Mutations in a minibinder against a Bacillales phospholipase A2 domain-containing protein

Target sequence: MGNYGKYCGKGNKGGTAIDDLDRACKAHDACFLGMFNVSEKNKKCNIAFVSKLLPIVQKTSITSYKGIYARGALKIFSKNT

Starting minibinder: QEEEELTPPEIAKIMMEDFIELLKHAPRSEKKKAYKNFKKFFKDMMKDSPPEEIEIFEKLMEDTFEKVLKKKDKNN

Folding the sequences together gives this model.
Amino acid sequence: MGNYGKYCGKGNKGGTAIDDLDRACKAHDACFLGMFNVSEKNKKCNIAFVSKLLPIVQKTSITSYKGIYARGALKIFSKNT
Amino acid sequence: QEEEELTPPEIAKIMMEDFIELLKHAPRSEKKKAYKNFKKFFKDMMKDSPPEEIEIFEKLMEDTFEKVLKKKDKNN
């Protein structure tokens, strides 16, 4: 898991999210903390995250780090049933 | 554990395949920019992976992009 902005990846740096991708990551982090399921709450939080990632992927270039990161996150978190 | 979870190397490979397809007709400068950023992303994603896996994927990535970057728009 790589790092992007304040909230994407391992570690929470705090502060204001730098853009829409970072805000999506912040919401995803908060979703995980707000659920008390046994080991994983992955379906609900990941589905919501993917919904936020789709428009970001559509408007970012594959050549930019942001676009690459968003596409990677989409592939990682789209592995839901 | 099952097929639902992809390892970092598997994710990188899938992204690299998509990346090559999307960039095969792009200008050389765009290909270079993409390679630089993908290398950074990959390095961050695999920073906790075994060094041998990191080396294998770095070599694969380098070999793949070398072919994409050497493809000329003119007569090549």
């Amino acid at each position: 898991m790589g790092n992007y902005g304040k909230y994407c990846g391992k570690g929470n740096k705090g502060g204001t999210a730098i853009d829409d991708l970072d805000r999506a990551c912040k919401a995803h982090d908060a979703c995980f903390l707000g659920m008390f399921n046994v080991s994983e709450k992955n379906k609900k939080c990941n589905i919501a995250f993917v919904s936020k990632l789709l428009p970001i992927v559509q408007k970012t270039s594959i050549t930019s780090y942001k676009g690459i990161y968003a596409r990677g996150a989409l592939k990682i978190f789209s592995k839901n049933t | 554990q099952e097929e639902e979870e992809l390892t970092p190397p598997e994710i990188a490979k899938i992204m690299m395949e998509d990346f090559i397809e999307l960039l095969k007709h792009a200008p050389r400068s765009e290909k270079k920019k993409a390679y630089k950023n993908f290398k950074k992303f990959f390095k961050d994603m695999m920073k906790d992976s075994p060094p041998e896996e990191i080396e294998i994927f770095e070599k694969l990535m380098e070999d793949t992009f070398e072919k994409v970057l050497k493809k000329k728009d003119k007569n090549n």

All structures and binding outcomes here were predicted by computer, and none was measured.

1. The first mutant had methionine in place of Glu4, glutamine in place of Glu30, isoleucine in place of Met45 and leucine in place of Lys47, and was predicted to bind about as well as the starting design. In helix 2, Gln30 traded a hydrogen bond to target Thr63 for packing, while Ile45 settled against target Met1. Met4 and Leu47 found no steady partner. Gains and losses elsewhere may have cancelled, and the starting design remained the incumbent.

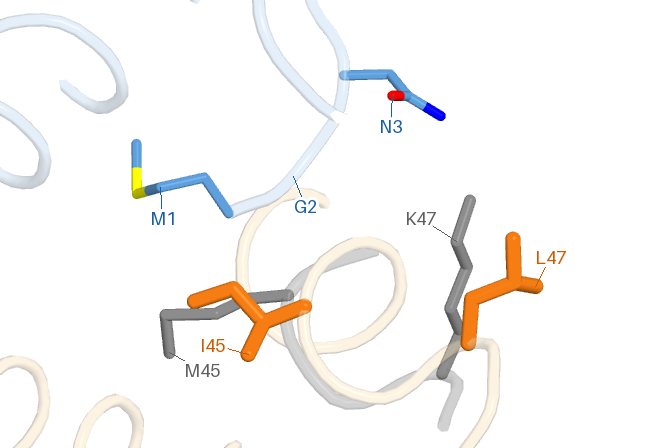
Isoleucine in place of Met45 and leucine in place of Lys47 near target Met1, Gly2 and Asn3, with old side chains gray, new ones orange and target residues blue. Throughout, dashed lines are the polar contacts of just the one model drawn; the discussion ignores those that don't recur across predictions.

2. With tryptophan in place of Glu3, asparagine in place of Met15 and leucine in place of Asn37, the mutant came out far behind in the prediction. No reliable pose emerged. Met15, in helix 1, had packed against target Ile68, Gly72 and Lys75, a largely nonpolar surface ill suited to asparagine. Leucine, in turn, could not reproduce Asn37's hydrogen bond to the backbone of target Thr63.

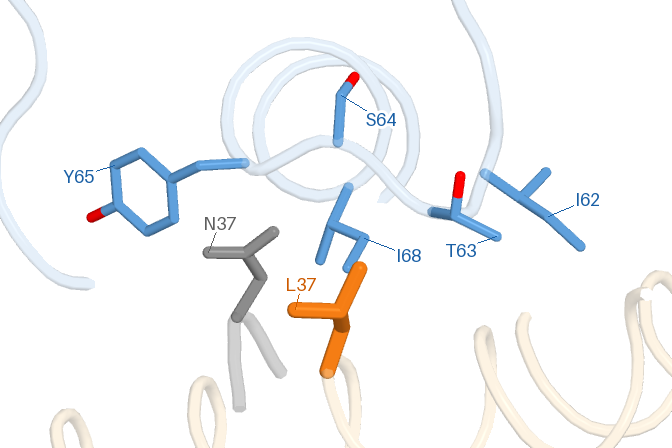
Leucine in place of Asn37, beside target Thr63, Ser64 and Tyr65.

3. Isoleucine in place of each of Leu23, Phe41 and Met45, with serine in place of Asp44, was expected to enhance affinity. Asp44 had only grazed the target, whereas the smaller, neutral serine packed against target Gly2 and hydrogen-bonded to the backbone of Asn3. Ile41 kept phenylalanine's contacts with target Tyr65, Ile68 and Tyr69, Ile45 stayed peripheral, and Ile23 let go of target Ile62. The pose shifted, bringing binder Ile14 and Met15 onto target Ile76 and breaking binder Asp18's salt bridge to target Lys75. Closer seating may explain the gain, and all four mutations were carried forward.

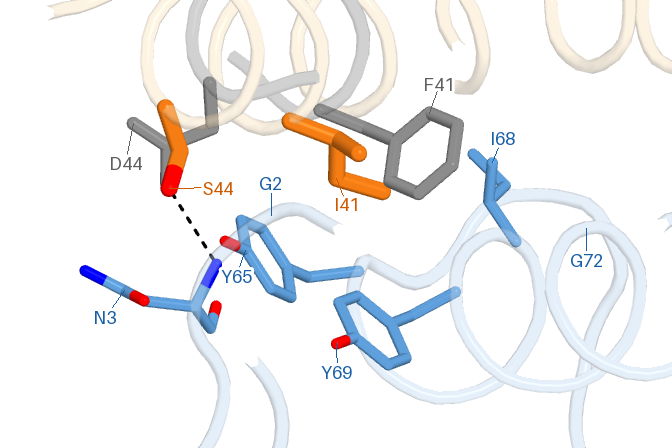
Isoleucine in place of Phe41 and serine in place of Asp44, with target Gly2, Asn3, Tyr65, Ile68 and Tyr69.

4. A mutant with proline in place of Glu3, glycine in place of Ala26, aspartate in place of Phe38 and aspartate in place of Ser44 was expected to be a much weaker binder. Its placement was uncertain. Loop positions 3 and 26 had made only glancing contact, but Phe38 in helix 2 had lain against target Ile68, where a charge would probably be costly. Ser44's hydrogen-bonding hydroxyl was also gone.

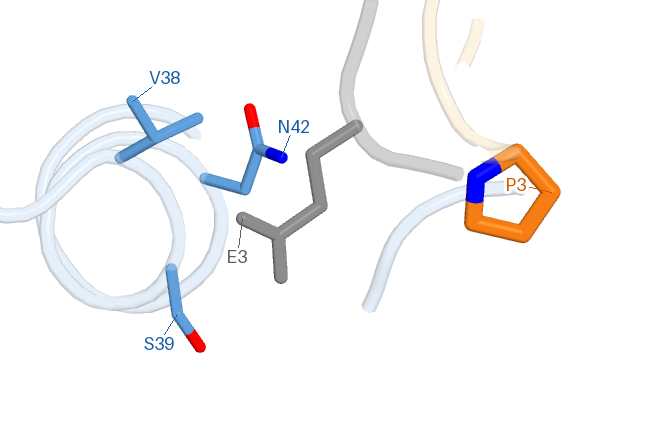
Proline in place of Glu3, near target Ser39 and Asn42.

5. Serine in place of Glu3 and threonine in place of Leu22 came out ahead in the prediction. Thr22, in helix 1, kept leucine's contact with target Ile62 but not with Arg71, and Ser3 had no steady partner. These contacts did not explain the gain. The mutant became the incumbent.

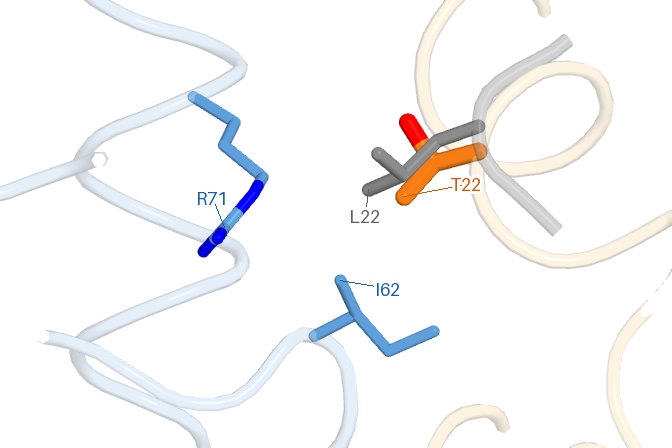
Threonine in place of Leu22, with target Ile62 and Arg71.

6. Leucine in place of Glu30, glycine in place of Asn37 and tyrosine in place of Ile45 were together expected to reduce affinity sharply. The model found no dependable pose. Glycine removed the side chain that hydrogen-bonded to target Thr63 and packed against Ser64 and Tyr65, and may also have loosened helix 2. Tyrosine added bulk near target Met1 and Gly2.

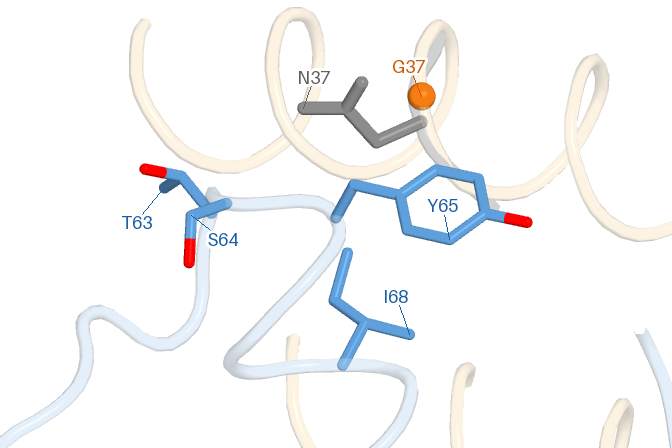
Glycine in place of Asn37, beside target Thr63, Ser64 and Tyr65.

7. The mutant with valine in place of Thr22, serine in place of Lys33 and serine in place of Ala34 was predicted to bind much worse. Val22 still met target Ile62 and Ser34 still met target Thr63, but Ser33 lost lysine's contact with Thr63, and binder Ile11 left target Met1. These modest changes did not fully account for the drop, although two serines might have weakened helix 2.

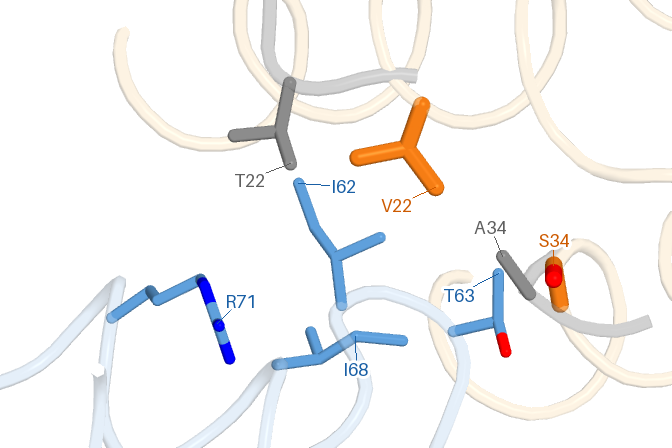
Serine in place of Ala34 and valine in place of Thr22, with target Ile62 and Thr63.

8. Asparagine in place of Glu2, histidine in place of Glu5 and lysine in place of Glu17 gave what was expected to be a stronger binder. None of these glutamates had held a steady contact. Asn2 now packed against target Phe32 and His5 brushed target Asn80, while Lys17 in helix 1 stayed free. The unchanged binder Gln1 gained packing against target Met1 and Phe49 and a hydrogen bond from its backbone to target Asp29. Removing negative charge may have let the N-terminal tail settle near that aspartate. All three mutations were kept.

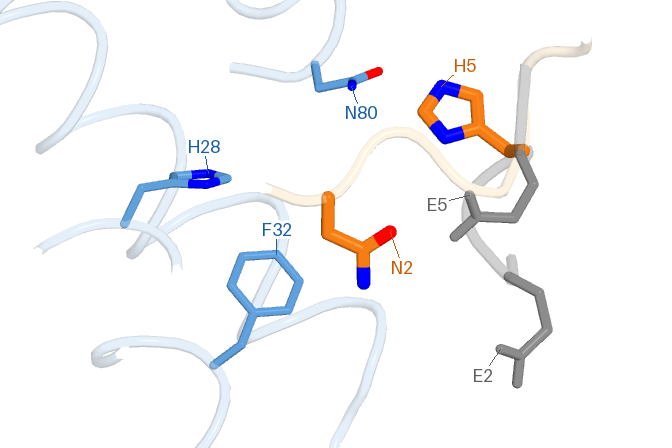
Asparagine in place of Glu2 and histidine in place of Glu5, with target His28, Phe32 and Asn80.

9. With leucine in place of Ala34, glutamine in place of Ser44 and leucine in place of Ile45, the mutant was predicted to bind far worse. It could not be placed reliably. Ala34 had sat against target Thr63, and Ser44 and Ile45 against target Gly2, so larger or differently branched side chains may have crowded helix 2 away from these loops.

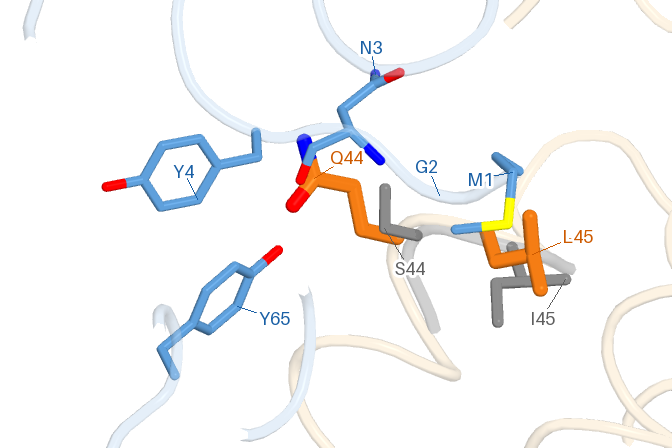
Glutamine in place of Ser44 and leucine in place of Ile45, near target Met1, Gly2 and Asn3.

10. Phenylalanine in place of His5, glutamine in place of Asp18, serine in place of Glu30 and glutamine in place of Ala34 came out far behind in the prediction. No convincing complex formed. The mutations removed acidic side chains lying against target Lys75 and Thr63 and again enlarged position 34, but their effects could not be separated.

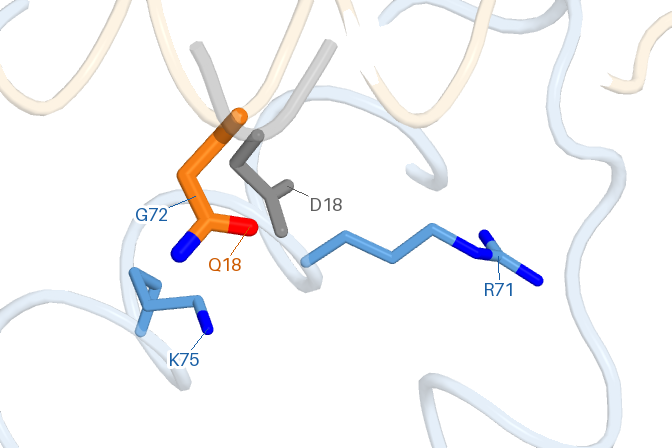
Glutamine in place of Asp18, near target Arg71, Gly72 and Lys75.

11. Leucine in place of both Ala34 and Ile45 was expected to reduce affinity greatly. The pose was unresolved, as in mutant 9, even with Ser44 retained, so the two leucines sufficed for the loss. Crowding at target Thr63 seemed the likelier cause, since position 45 had earlier accommodated methionine, but neither leucine was tested alone.

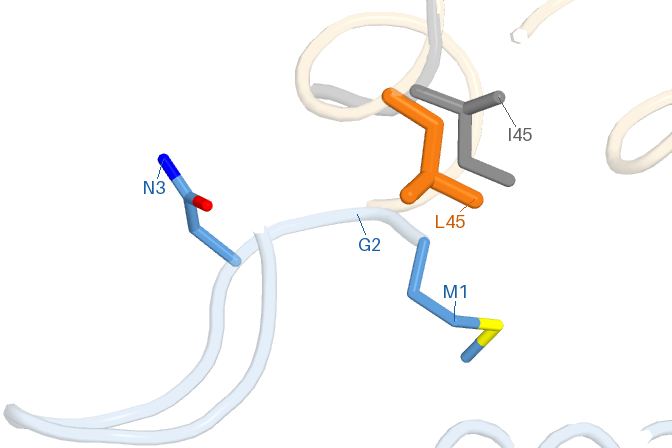
Leucine in place of Ile45, near target Met1, Gly2 and Asn3.

12. A mutant with methionine in place of Gln1, leucine in place of Asn37 and phenylalanine in place of Ile41 was expected to be a far weaker binder. Gln1 had nestled among target Met1, Cys8, His28, Phe49 and Phe77, hydrogen-bonding to Asp29 and Tyr69, whereas methionine made no steady contact. Leu37 still packed against target Thr63 but lost the hydrogen bond. Phe41 kept isoleucine's partners and added target Met1, which binder Ile11 and Met15 released. Extra packing elsewhere apparently could not replace the polar anchors.

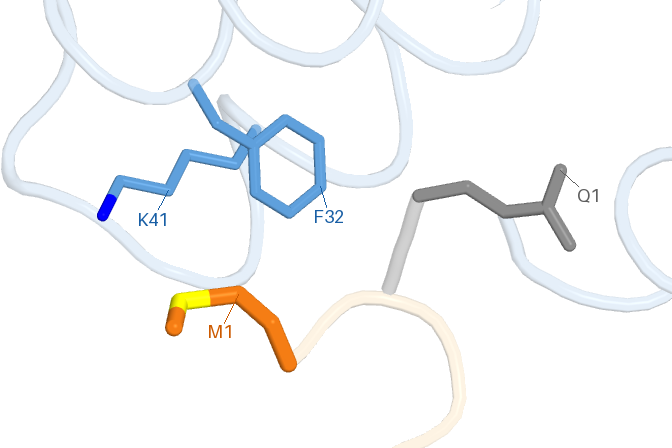
Methionine in place of Gln1, with target Phe32 and Lys41.

13. Lysine in place of Asp18 and tryptophan in place of Asn37 were predicted to make binding much worse. The binder found no settled position. Lysine brought a like charge toward target Lys75, and tryptophan put a bulky ring where a small amide had bonded to the backbone of target Thr63. Either could have been responsible.

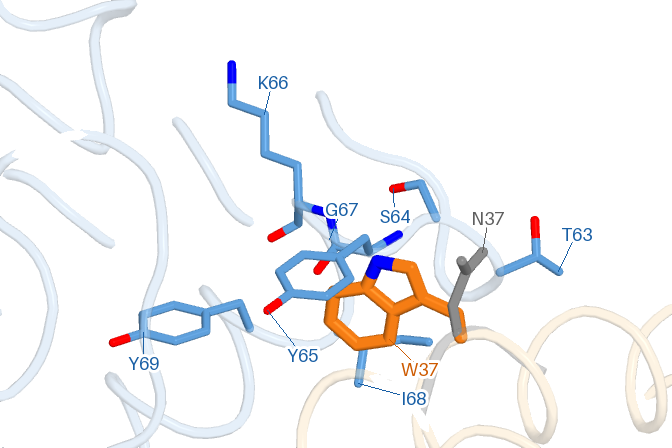
Tryptophan in place of Asn37, beside target Thr63, Ser64, Tyr65 and Ile68.

14. With methionine in place of Gln1, isoleucine in place of Ser3, glutamine in place of Ile14 and alanine in place of Ile23, the mutant came out far behind in the prediction. This time methionine occupied the pocket and kept the backbone bond to target Asp29, but lost the hydrogen bond to Tyr69 and contact with His28. Ile3 added target Met1 and Ile76 to serine's contact with Phe77, while Ala23 lost a marginal contact. Gln14 only grazed target Ile76, against which isoleucine had packed. The losses at positions 1 and 14 plausibly outweighed the added packing.

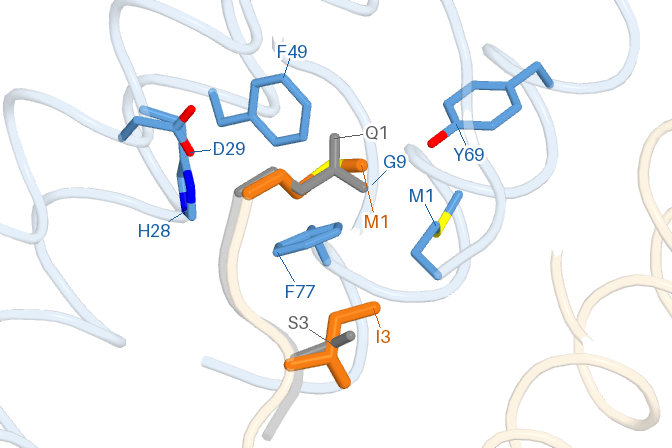
Methionine in place of Gln1 and isoleucine in place of Ser3, with target Met1, His28, Asp29, Tyr69 and Phe77.

15. Lysine in place of Gln1, methionine in place of Leu6, proline in place of Ile41 and alanine in place of Ser44 gave an expected large fall in affinity. No pose was trustworthy. Proline probably distorted helix 2 where it met target Tyr65, Ile68 and Tyr69. Alanine lacked serine's hydroxyl, and lysine brought charge to a largely aromatic pocket.

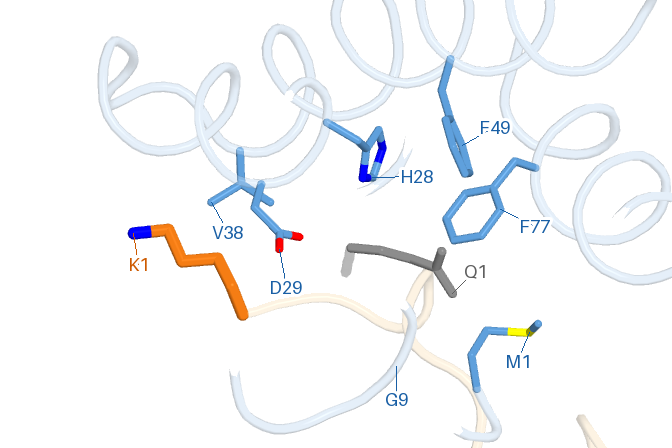
Lysine in place of Gln1, with target His28, Asp29, Phe49 and Phe77.

16. The mutant with arginine in place of Gln1, threonine in place of Ile11, glutamine in place of Asp18 and tryptophan in place of Glu30 was predicted to bind far worse. Its docking was indeterminate. Arginine may have been too large for glutamine's pocket, and threonine offered less nonpolar surface to target Met1. The acidic side chains beside target Lys75 and Thr63 were also lost.

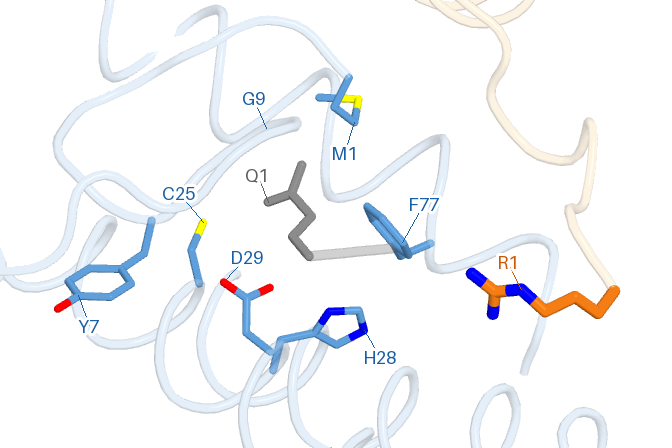
Arginine in place of Gln1, with target Met1, His28, Asp29 and Phe77.

The best design was mutant 8, which also carried the mutations of mutants 3 and 5. It had a confidently modelled interface and was predicted to bind far better than the starting design.

Final minibinder: QNSEHLTPPEIAKIMMKDFIETIKHAPRSEKKKAYKNFKKIFKSIMKDSPPEEIEIFEKLMEDTFEKVLKKKDKNN

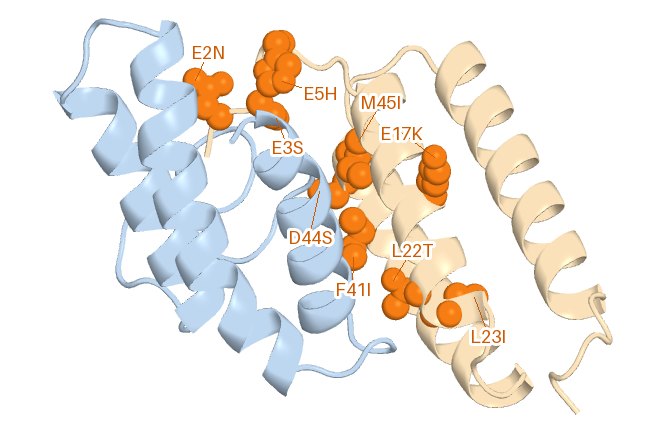
The final complex, with the target pale blue, the binder pale orange and side chains that differ from the start as orange spheres.

The predictions favored polar anchors around a nonpolar center, although no mutation was tested alone. The anchors were binder Gln1, bonded to target Asp29 and Tyr69 from a less acidic tail, and the compact Asn37 and Ser44, bonded to the backbone of target Thr63 and Asn3. Between them, hydrophobic Ile11, Ile14, Met15, Phe19 and Ile41 covered target Met1, Tyr65, Ile68, Tyr69, Gly72 and Ile76. At the edges, the predictions favored small Thr22 and Ala34 against target Ile62 and Thr63, Lys33 beside Thr63, Ile45 against Gly2, and Asp18 beside Lys75. They disfavored combinations that replaced Gln1 or Asn37, enlarged position 34, put polar residues on the hydrophobic face, or introduced glycine or proline into helix 2.